# Mutating a minibinder against arsenate reductase

The target is arsenate reductase from Pseudomonadota.

Target sequence: MQVEIWHNPACGTSRNTLALIRHVGIEPTIIEYLRDPPDKQRLRDAIAAAGIGVRDAIRDKQPEYRALGLDDPSLSDDALLDAMIATPVLINRPFVFTPMGARLCRPDSSLVLDILPPCDRPFAKEDGEVVIDANGQRVR

Starting binder sequence: GEALRRLVRELQPVEDEVEAAYYEIPPKDPAARRELRRFLEENPRAAAYFYYIFIGYPEAAGEFTEEELRIMERAFRRLLAEVERRQ

Predicted starting complex, target first:
């Protein structure tokens, strides 16, 4: 199964998402999107495939968000996408793509399980938070 | 184990600071590289978080010098030992 993750190694949610993909038995294509960013069309398609709005894909806690005036609600989606491409730190993470769909796996990395094959092997996040329990039941 | 998980939880507040520093790598000149070293020395929790990233994603370590990696490792090992003593 082909899986792609737009990964940020400094982000715990991104690392937990990557660990879940590997736990299912899949080695994904890892795109460090801050070093190898998508073009505008790819980003627009990713957001649409994930079933979210453009503002849901913006990391609004970045200082650049306010510095560029992106909190202005009158800005078009096209203007927001332009800003995200010019300043890739604004792209929220991680996006994951599989043959089963796409997700922005935030705030919960366990969202990735919606687009992966079923897995009943126990899994806990880096901080010990359980995602798949000892009985193989998804608790998130 | 449990000590590592506790350390990871304790280090969560430095994640944004570490991310910002991570994406300034490689430093563009010797002055920027000196600033990176000072940052790592003055911010042992951030240095430890860097080291933790490289355990699970060693490709991320490639732009650091051996001395920078040693600073990170020493910070990580010291903080982990402190957590272990509290258990």
């Amino acid at each position: 199964m082909q899986v792609e993750i737009w990964h940020n190694p400094a982000c715990g949610t991104s690392r937990n998402t990557l660990a879940l993909i590997r736990h299912v038995g899949i080695e994904p294509t890892i795109i460090e999107y801050l070093r190898d960013p998508p073009d505008k069309q790819r980003l627009r398609d990713a957001i649409a495939a994930a079933g979210i709005g453009v503002r849901d894909a913006i990391r609004d806690k970045q200082p650049e968000y306010r510095a560029l005036g992106l909190d202005d609600p009158s800005l078009s989606d096209d203007a927001l996408l332009d800003a995200m491409i010019a300043t890739p730190v604004l792209i929220n993470r991680p996006f994951v793509f599989t043959p089963m769909g796409a997700r922005l796996c935030r705030p919960d990395s366990s969202l990735v399980l919606d687009i992966l094959p079923p897995c009943d092997r126990p899994f806990a996040k880096e901080d010990g938070e359980v995602v798949i329990d000892a009985n193989g039941q998804r608790v998130r | 184990g449990e000590a590592l998980r506790r350390l990871v939880r304790e280090l969560q507040p430095v994640e944004d600071e570490v991310e910002a520093a991570y994406y300034e790598i490689p430093p563009k000149d010797p002055a920027a590289r000196r600033e990176l070293r000072r940052f790592l020395e003055e911010n042992p929790r951030a240095a430890a978080y860097f080291y933790y990233i490289f355990i699970g994603y060693p490709e991320a370590a490639g732009e650091f010098t051996e001395e920078e990696l040693r600073i990170m490792e020493r910070a990580f090992r010291r903080l982990l030992a402190e957590v272990e003593r509290r258990q």

All structures and outcomes here were computed rather than measured, with each mutation's effect inferred from the predicted interface.

Step 1. The variant carrying Y22V and Y49K was predicted to bind much less tightly than the starting design, which remained the current lead. The binder's Tyr22 had rested against the target's Pro9 and hydrogen-bonded to its Glu32, while Tyr49 had hydrogen-bonded to target Arg15. The variant could not be placed reliably. Valine cannot make the bond to Glu32, and lysine may repel Arg15, but neither mutation could be blamed individually.

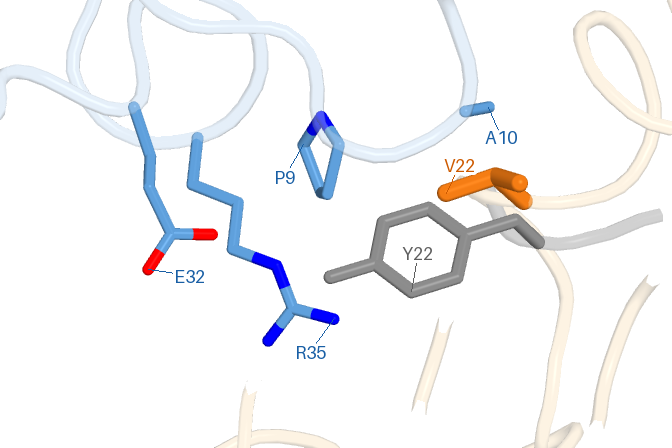
Y22V near target Pro9, Ala10, Glu32 and Arg35, with the old side chain in gray, the new one in orange and target residues in blue. Dashes in these pictures mark polar contacts in a single prediction; the text follows the consensus of the predictions, so the two can differ.

Step 2. E19N engaged the target less strongly than the current lead in the prediction. Glu19, on the binder's first helix, had hydrogen-bonded to target Asn8, leaned on Ala10 and formed a salt bridge with Arg93. Asparagine kept the Asn8 and Ala10 contacts and added a bond to the Ala10 backbone, but lost the salt bridge. Hydrogen bonding apparently could not replace the negative charge.

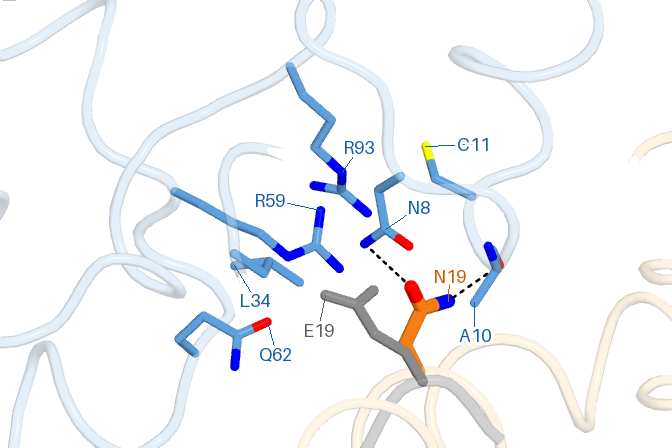
E19N with target Asn8, Ala10, Arg59 and Arg93.

Step 3. With the current lead as the baseline, I53E sharply lowered predicted affinity. Ile53, on the binder's third helix, had sat against the target's Pro9 and Ala10, and with glutamate there the binding position became uncertain. Pressing a charge onto these nonpolar side chains probably costs it the surrounding water without supplying a partner.

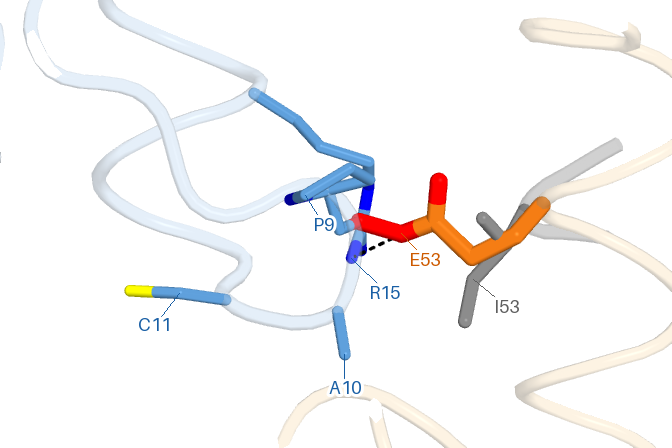
I53E beside target Pro9, Ala10, Cys11 and Arg15.

Step 4. E19K was expected to bind far less tightly than the current lead. No dependable complex emerged. The mutation removed the binder glutamate that had paired with target Arg93 and put a positive charge in its place, likely turning attraction into repulsion.

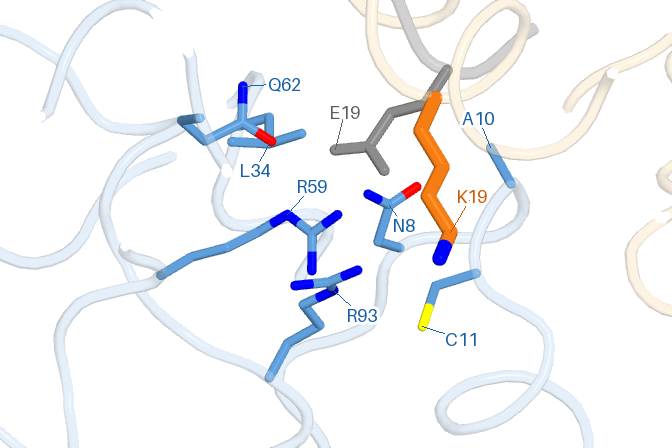
E19K among target Asn8, Ala10, Arg59 and Arg93.

Step 5. E15H and Y23W together gave much weaker modelled engagement than the current lead. On the binder's first helix, Glu15 had hydrogen-bonded to the backbone of target Gly12, and Tyr23 had lain against target Leu34 and Arg35. The variant had no trustworthy placement, so the fate of these contacts was unclear, as was each mutation's share of the loss.

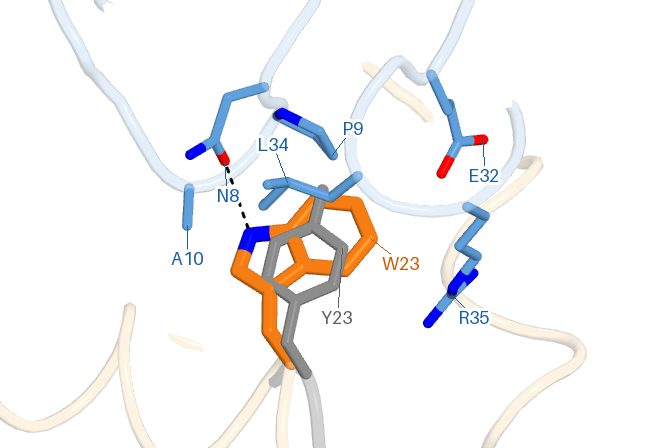
Y23W near target Glu32, Leu34 and Arg35.

Step 6. E15Y lowered predicted affinity far below the current lead's. The binder's new tyrosine gave up the bond to the target's Gly12 backbone, settled against Ala10 and Cys11, and hydrogen-bonded to Arg93. Despite new contacts elsewhere, binder Glu19 lost its salt bridge to that same arginine, and binder Arg9 no longer rested on target Asp127. The ring may have displaced more useful interactions than it added.

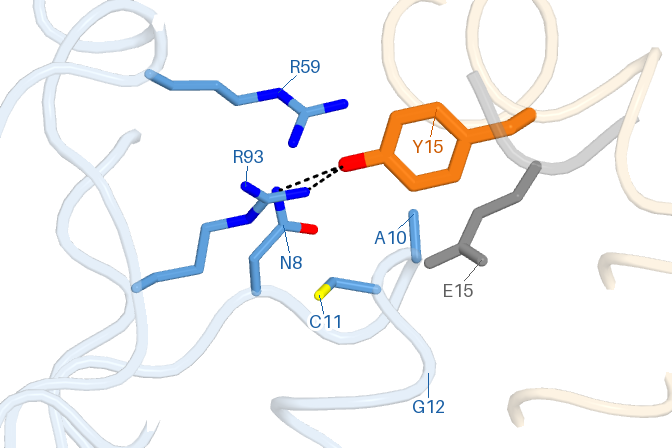
E15Y with target Ala10, Cys11, Gly12 and Arg93.

Step 7. The E19V variant was predicted to bind less tightly than the current lead. Valine still touched target Ala10, but could neither hydrogen-bond to Asn8 nor pair with Arg93. The binder's Glu15 took over the salt bridge to Arg93, yet this did not make up the loss, suggesting that the acid is best placed at position 19.

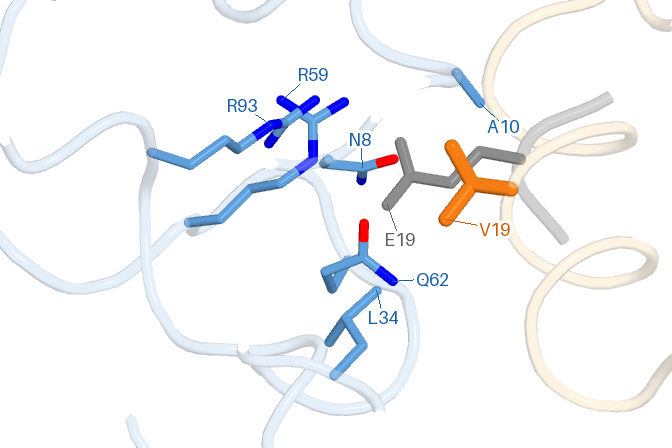
E19V near target Asn8, Ala10 and Arg93.

Step 8. E15K engaged the target less strongly than the current lead in the model. Lysine only grazed target Ala10 and lost the bond to the Gly12 backbone, while binder Arg9 again stopped resting on target Asp127. A backbone NH needs a hydrogen-bond acceptor, and glutamate may supply one in a way that neither lysine nor the bulky tyrosine could.

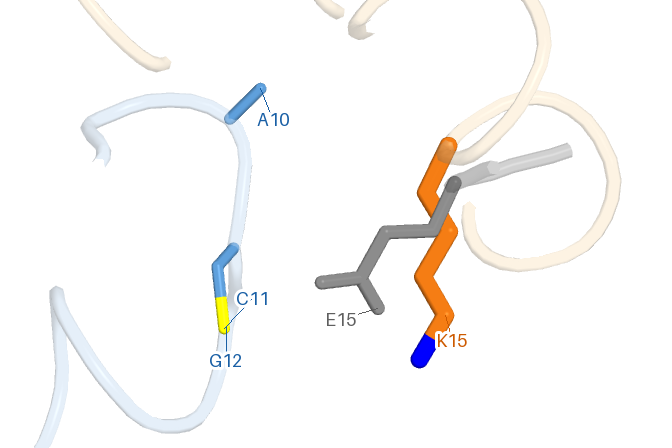
E15K beside target Ala10, Cys11 and Gly12.

Step 9. Against the current lead, R9Y caused a large drop in predicted affinity. Arg9, on the binder's first helix, had lain against target Asp127 and hydrogen-bonded to its backbone. Tyrosine made no consistent contact with the target. This acidic loop probably suits a long, flexible, positive side chain better than a rigid neutral ring.

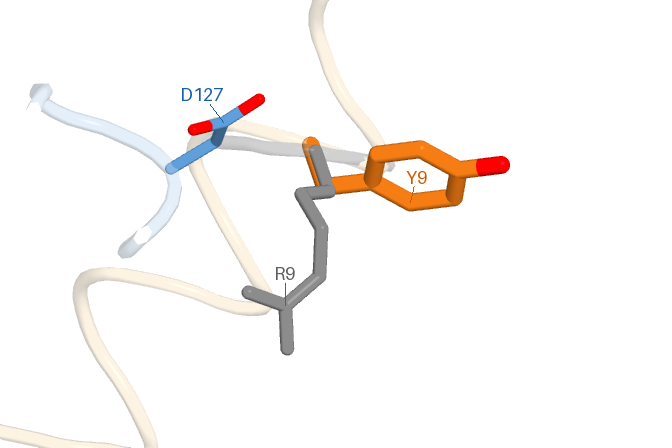
R9Y next to target Asp127.

Step 10. Y23E was expected to bind more tightly than the current lead, and it became the new lead. The binder's tyrosine had rested on target Leu34 and Arg35, whereas glutamate lay against Val89. That exchange alone does not explain the gain. One possibility is that extra negative charge suits a target face bearing Arg35, Arg59 and Arg93, although Glu23 formed no salt bridge itself.

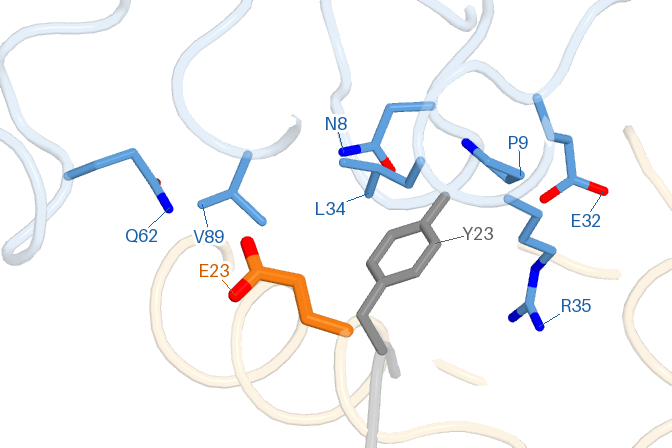
Y23E with target Leu34, Arg35 and Val89.

Step 11. E19H, made with Y23E in place, gave far weaker predicted engagement than the current lead. In that lead, binder Glu19 formed salt bridges with target Arg59 as well as Arg93, alongside its contacts with Asn8 and Ala10. The histidine variant found no reliable binding position. Its ring lacks the negative charge and may also fit poorly here.

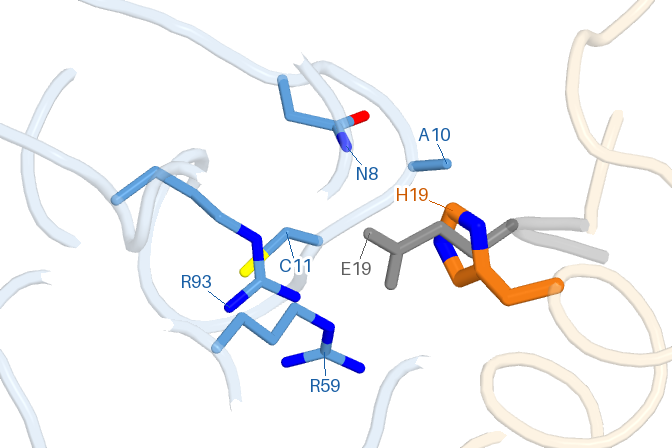
E19H laid onto the earlier design's pose, with target Asn8, Ala10, Arg59 and Arg93.

Step 12. E19S brought predicted affinity below that of the current lead. Serine kept the hydrogen bond to target Asn8 but lost Ala10 and the arginines, and the salt bridge from binder Asp16 to target Lys61 also disappeared. Like asparagine and valine, this small neutral residue cost less than lysine or histidine had, but the missing negative charge was again the likely problem.

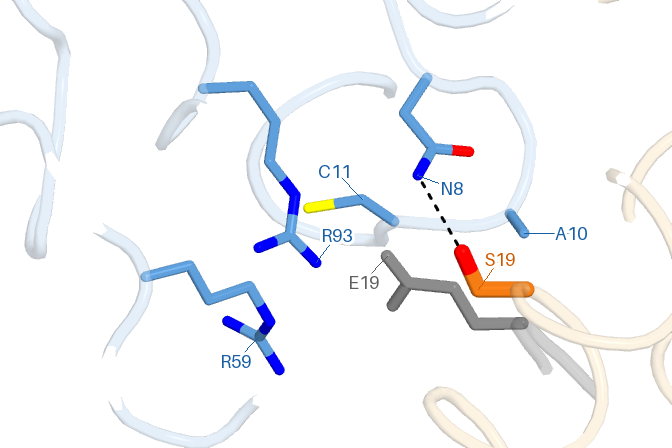
E19S near target Asn8, Ala10, Arg59 and Arg93.

Step 13. Y57K was predicted to bind much less tightly than the current lead. From the loop after the binder's third helix, Tyr57 had nestled against the target's His7, Pro9, Ile30 and Glu32, and hydrogen-bonded to Glu32. Lysine only brushed Pro9 and Arg15, and did not pair with Glu32 despite its opposite charge. The site seems to need a broad ring with a polar tip.

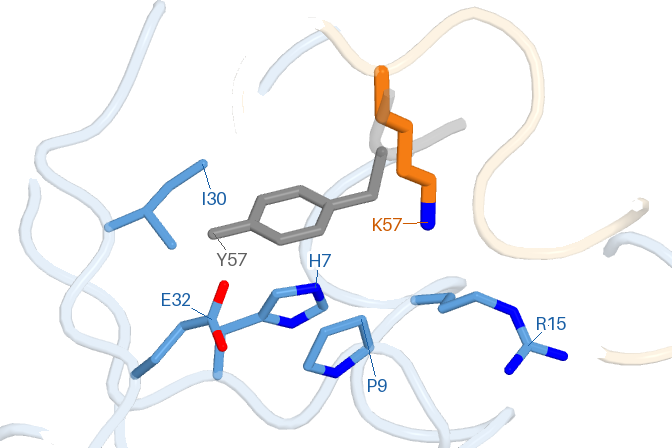
Y57K among target His7, Pro9, Arg15, Ile30 and Glu32.

Step 14. E23R engaged the target less strongly than the current lead in the prediction. Arginine made only glancing contact with target Val89, where glutamate had rested, and binder Asp16 lost its salt bridge to target Lys61. With glutamate outperforming both tyrosine and arginine, a preference for negative charge at binder position 23 looked plausible.

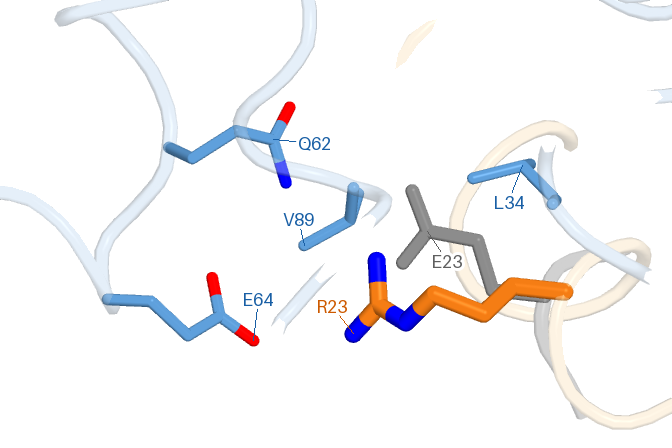
E23R with target Leu34, Gln62, Glu64 and Val89.

Step 15. Relative to the current lead, R5W greatly reduced predicted affinity. Arg5, near the start of the binder's first helix, had leaned on target Gly128, and the tryptophan variant could not be positioned with confidence. Its large, rigid ring system may be hard to accommodate so close to the target's backbone.

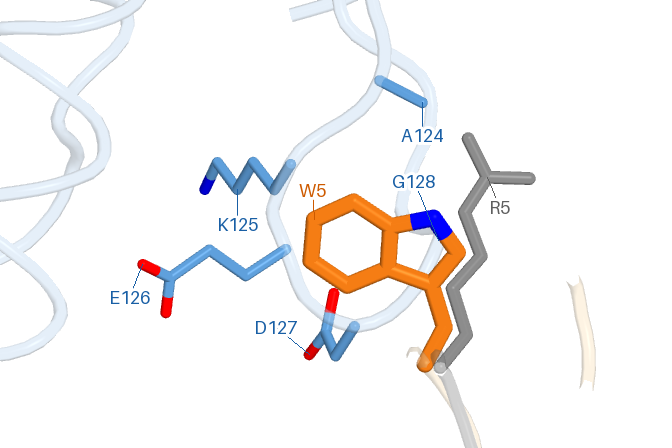
R5W laid onto the earlier design's pose, beside target Glu126, Asp127 and Gly128.

Step 16. G56V was expected to bind more tightly than the current lead and was carried forward with Y23E. Gly56, at the end of the binder's third helix, had scarcely reached target Arg22. Valine rested against target Arg15, and the neighboring binder Tyr57 gained contact with target Leu18. The added side chain probably filled empty space, and may also have steadied the ring next door.

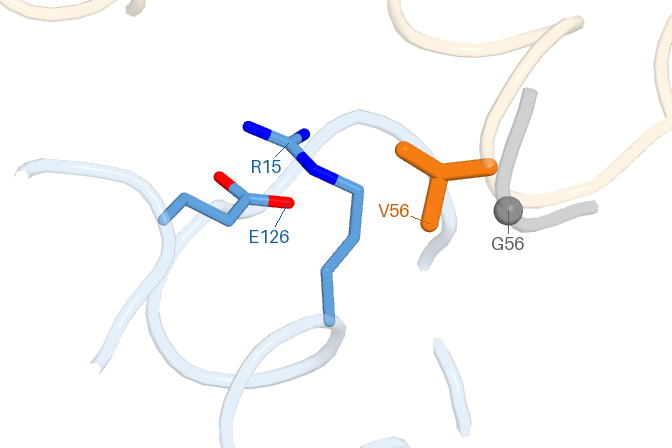
G56V near target Arg15 and Glu126.

Step 17. R9L and Y22D together engaged the target far less strongly than the current lead in the model. Binder Arg9 had held the backbone of target Asp127, while Tyr22 had covered target Pro9 and Ala10 and hydrogen-bonded to Glu32. No convincing complex was found. Leucine's side chain cannot hydrogen-bond, and aspartate may be repelled by Glu32, so either mutation or both could have been responsible.

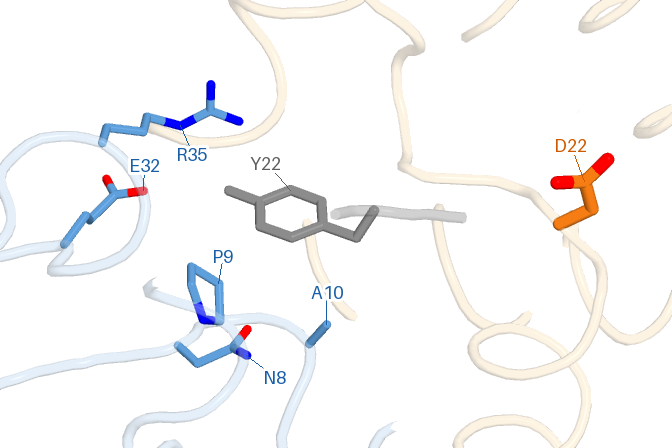
Y22D laid onto the earlier design's pose, with target Pro9, Ala10 and Glu32.

Step 18. With the current lead as the baseline, R5I and E63D together raised predicted affinity, and both were kept. Binder Ile5 lay against target Asp127 and Gly128, where arginine had touched only Gly128. On the binder's fourth helix, Asp63 formed a salt bridge with target Arg35, which the longer glutamate had merely rested against. Both changes looked plausible as improvements, but neither was tested alone.

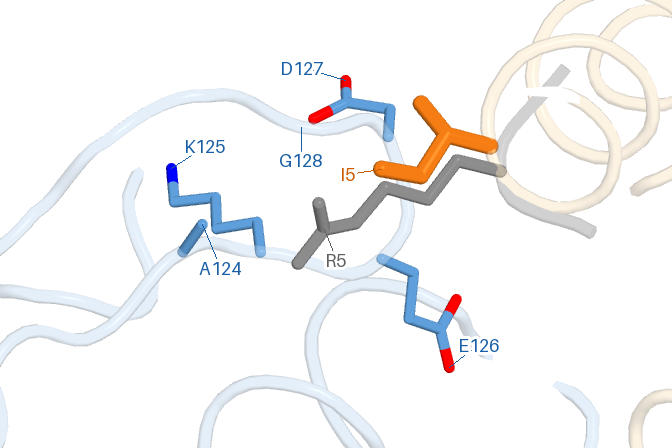
R5I beside target Glu126, Asp127 and Gly128.

The best design overall carried R5I, Y23E, G56V and E63D. It had a confidently modelled interface and was predicted to bind far more tightly than the starting design.

Final binder sequence: GEALIRLVRELQPVEDEVEAAYEEIPPKDPAARRELRRFLEENPRAAAYFYYIFIVYPEAAGDFTEEELRIMERAFRRLLAEVERRQ

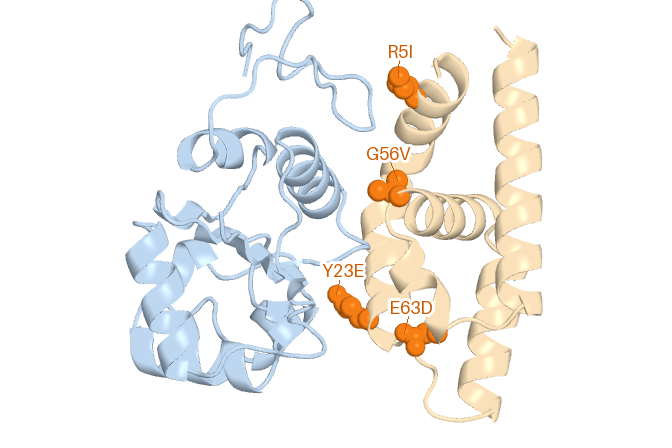
The final complex, with the target in pale blue, the binder in pale orange and the side chains that differ from the start as orange spheres.

For this target, the predictions favor a binder that covers Pro9 and Ala10 with nonpolar and aromatic side chains. Binder Ile53 and Tyr57 carried this patch, with Tyr57 also bonding to target Glu32, and a charged replacement at either was very costly. Valine at binder position 56 extended the coverage to target Arg15. Binder Tyr22 lay on the same patch and Tyr49 bonded to Arg15, though these were only ever changed alongside another mutation.

Beside that patch, the predictions favor acids. Binder Glu19, facing target Arg59 and Arg93, outperformed every replacement tried, and glutamate was also preferred at positions 15 and 23. In the final model, binder Asp16 paired with target Arg59 and Lys61, and Asp63 with Arg35. At the target's loop from Glu126 to Gly128, the favored design kept arginine at binder position 9 and accommodated a compact isoleucine at position 5.

The predictions argue against positive charges at binder positions 15, 19 and 23, against charges at 53 and 57, and against bulky rings at 5, 9, 15 and 19.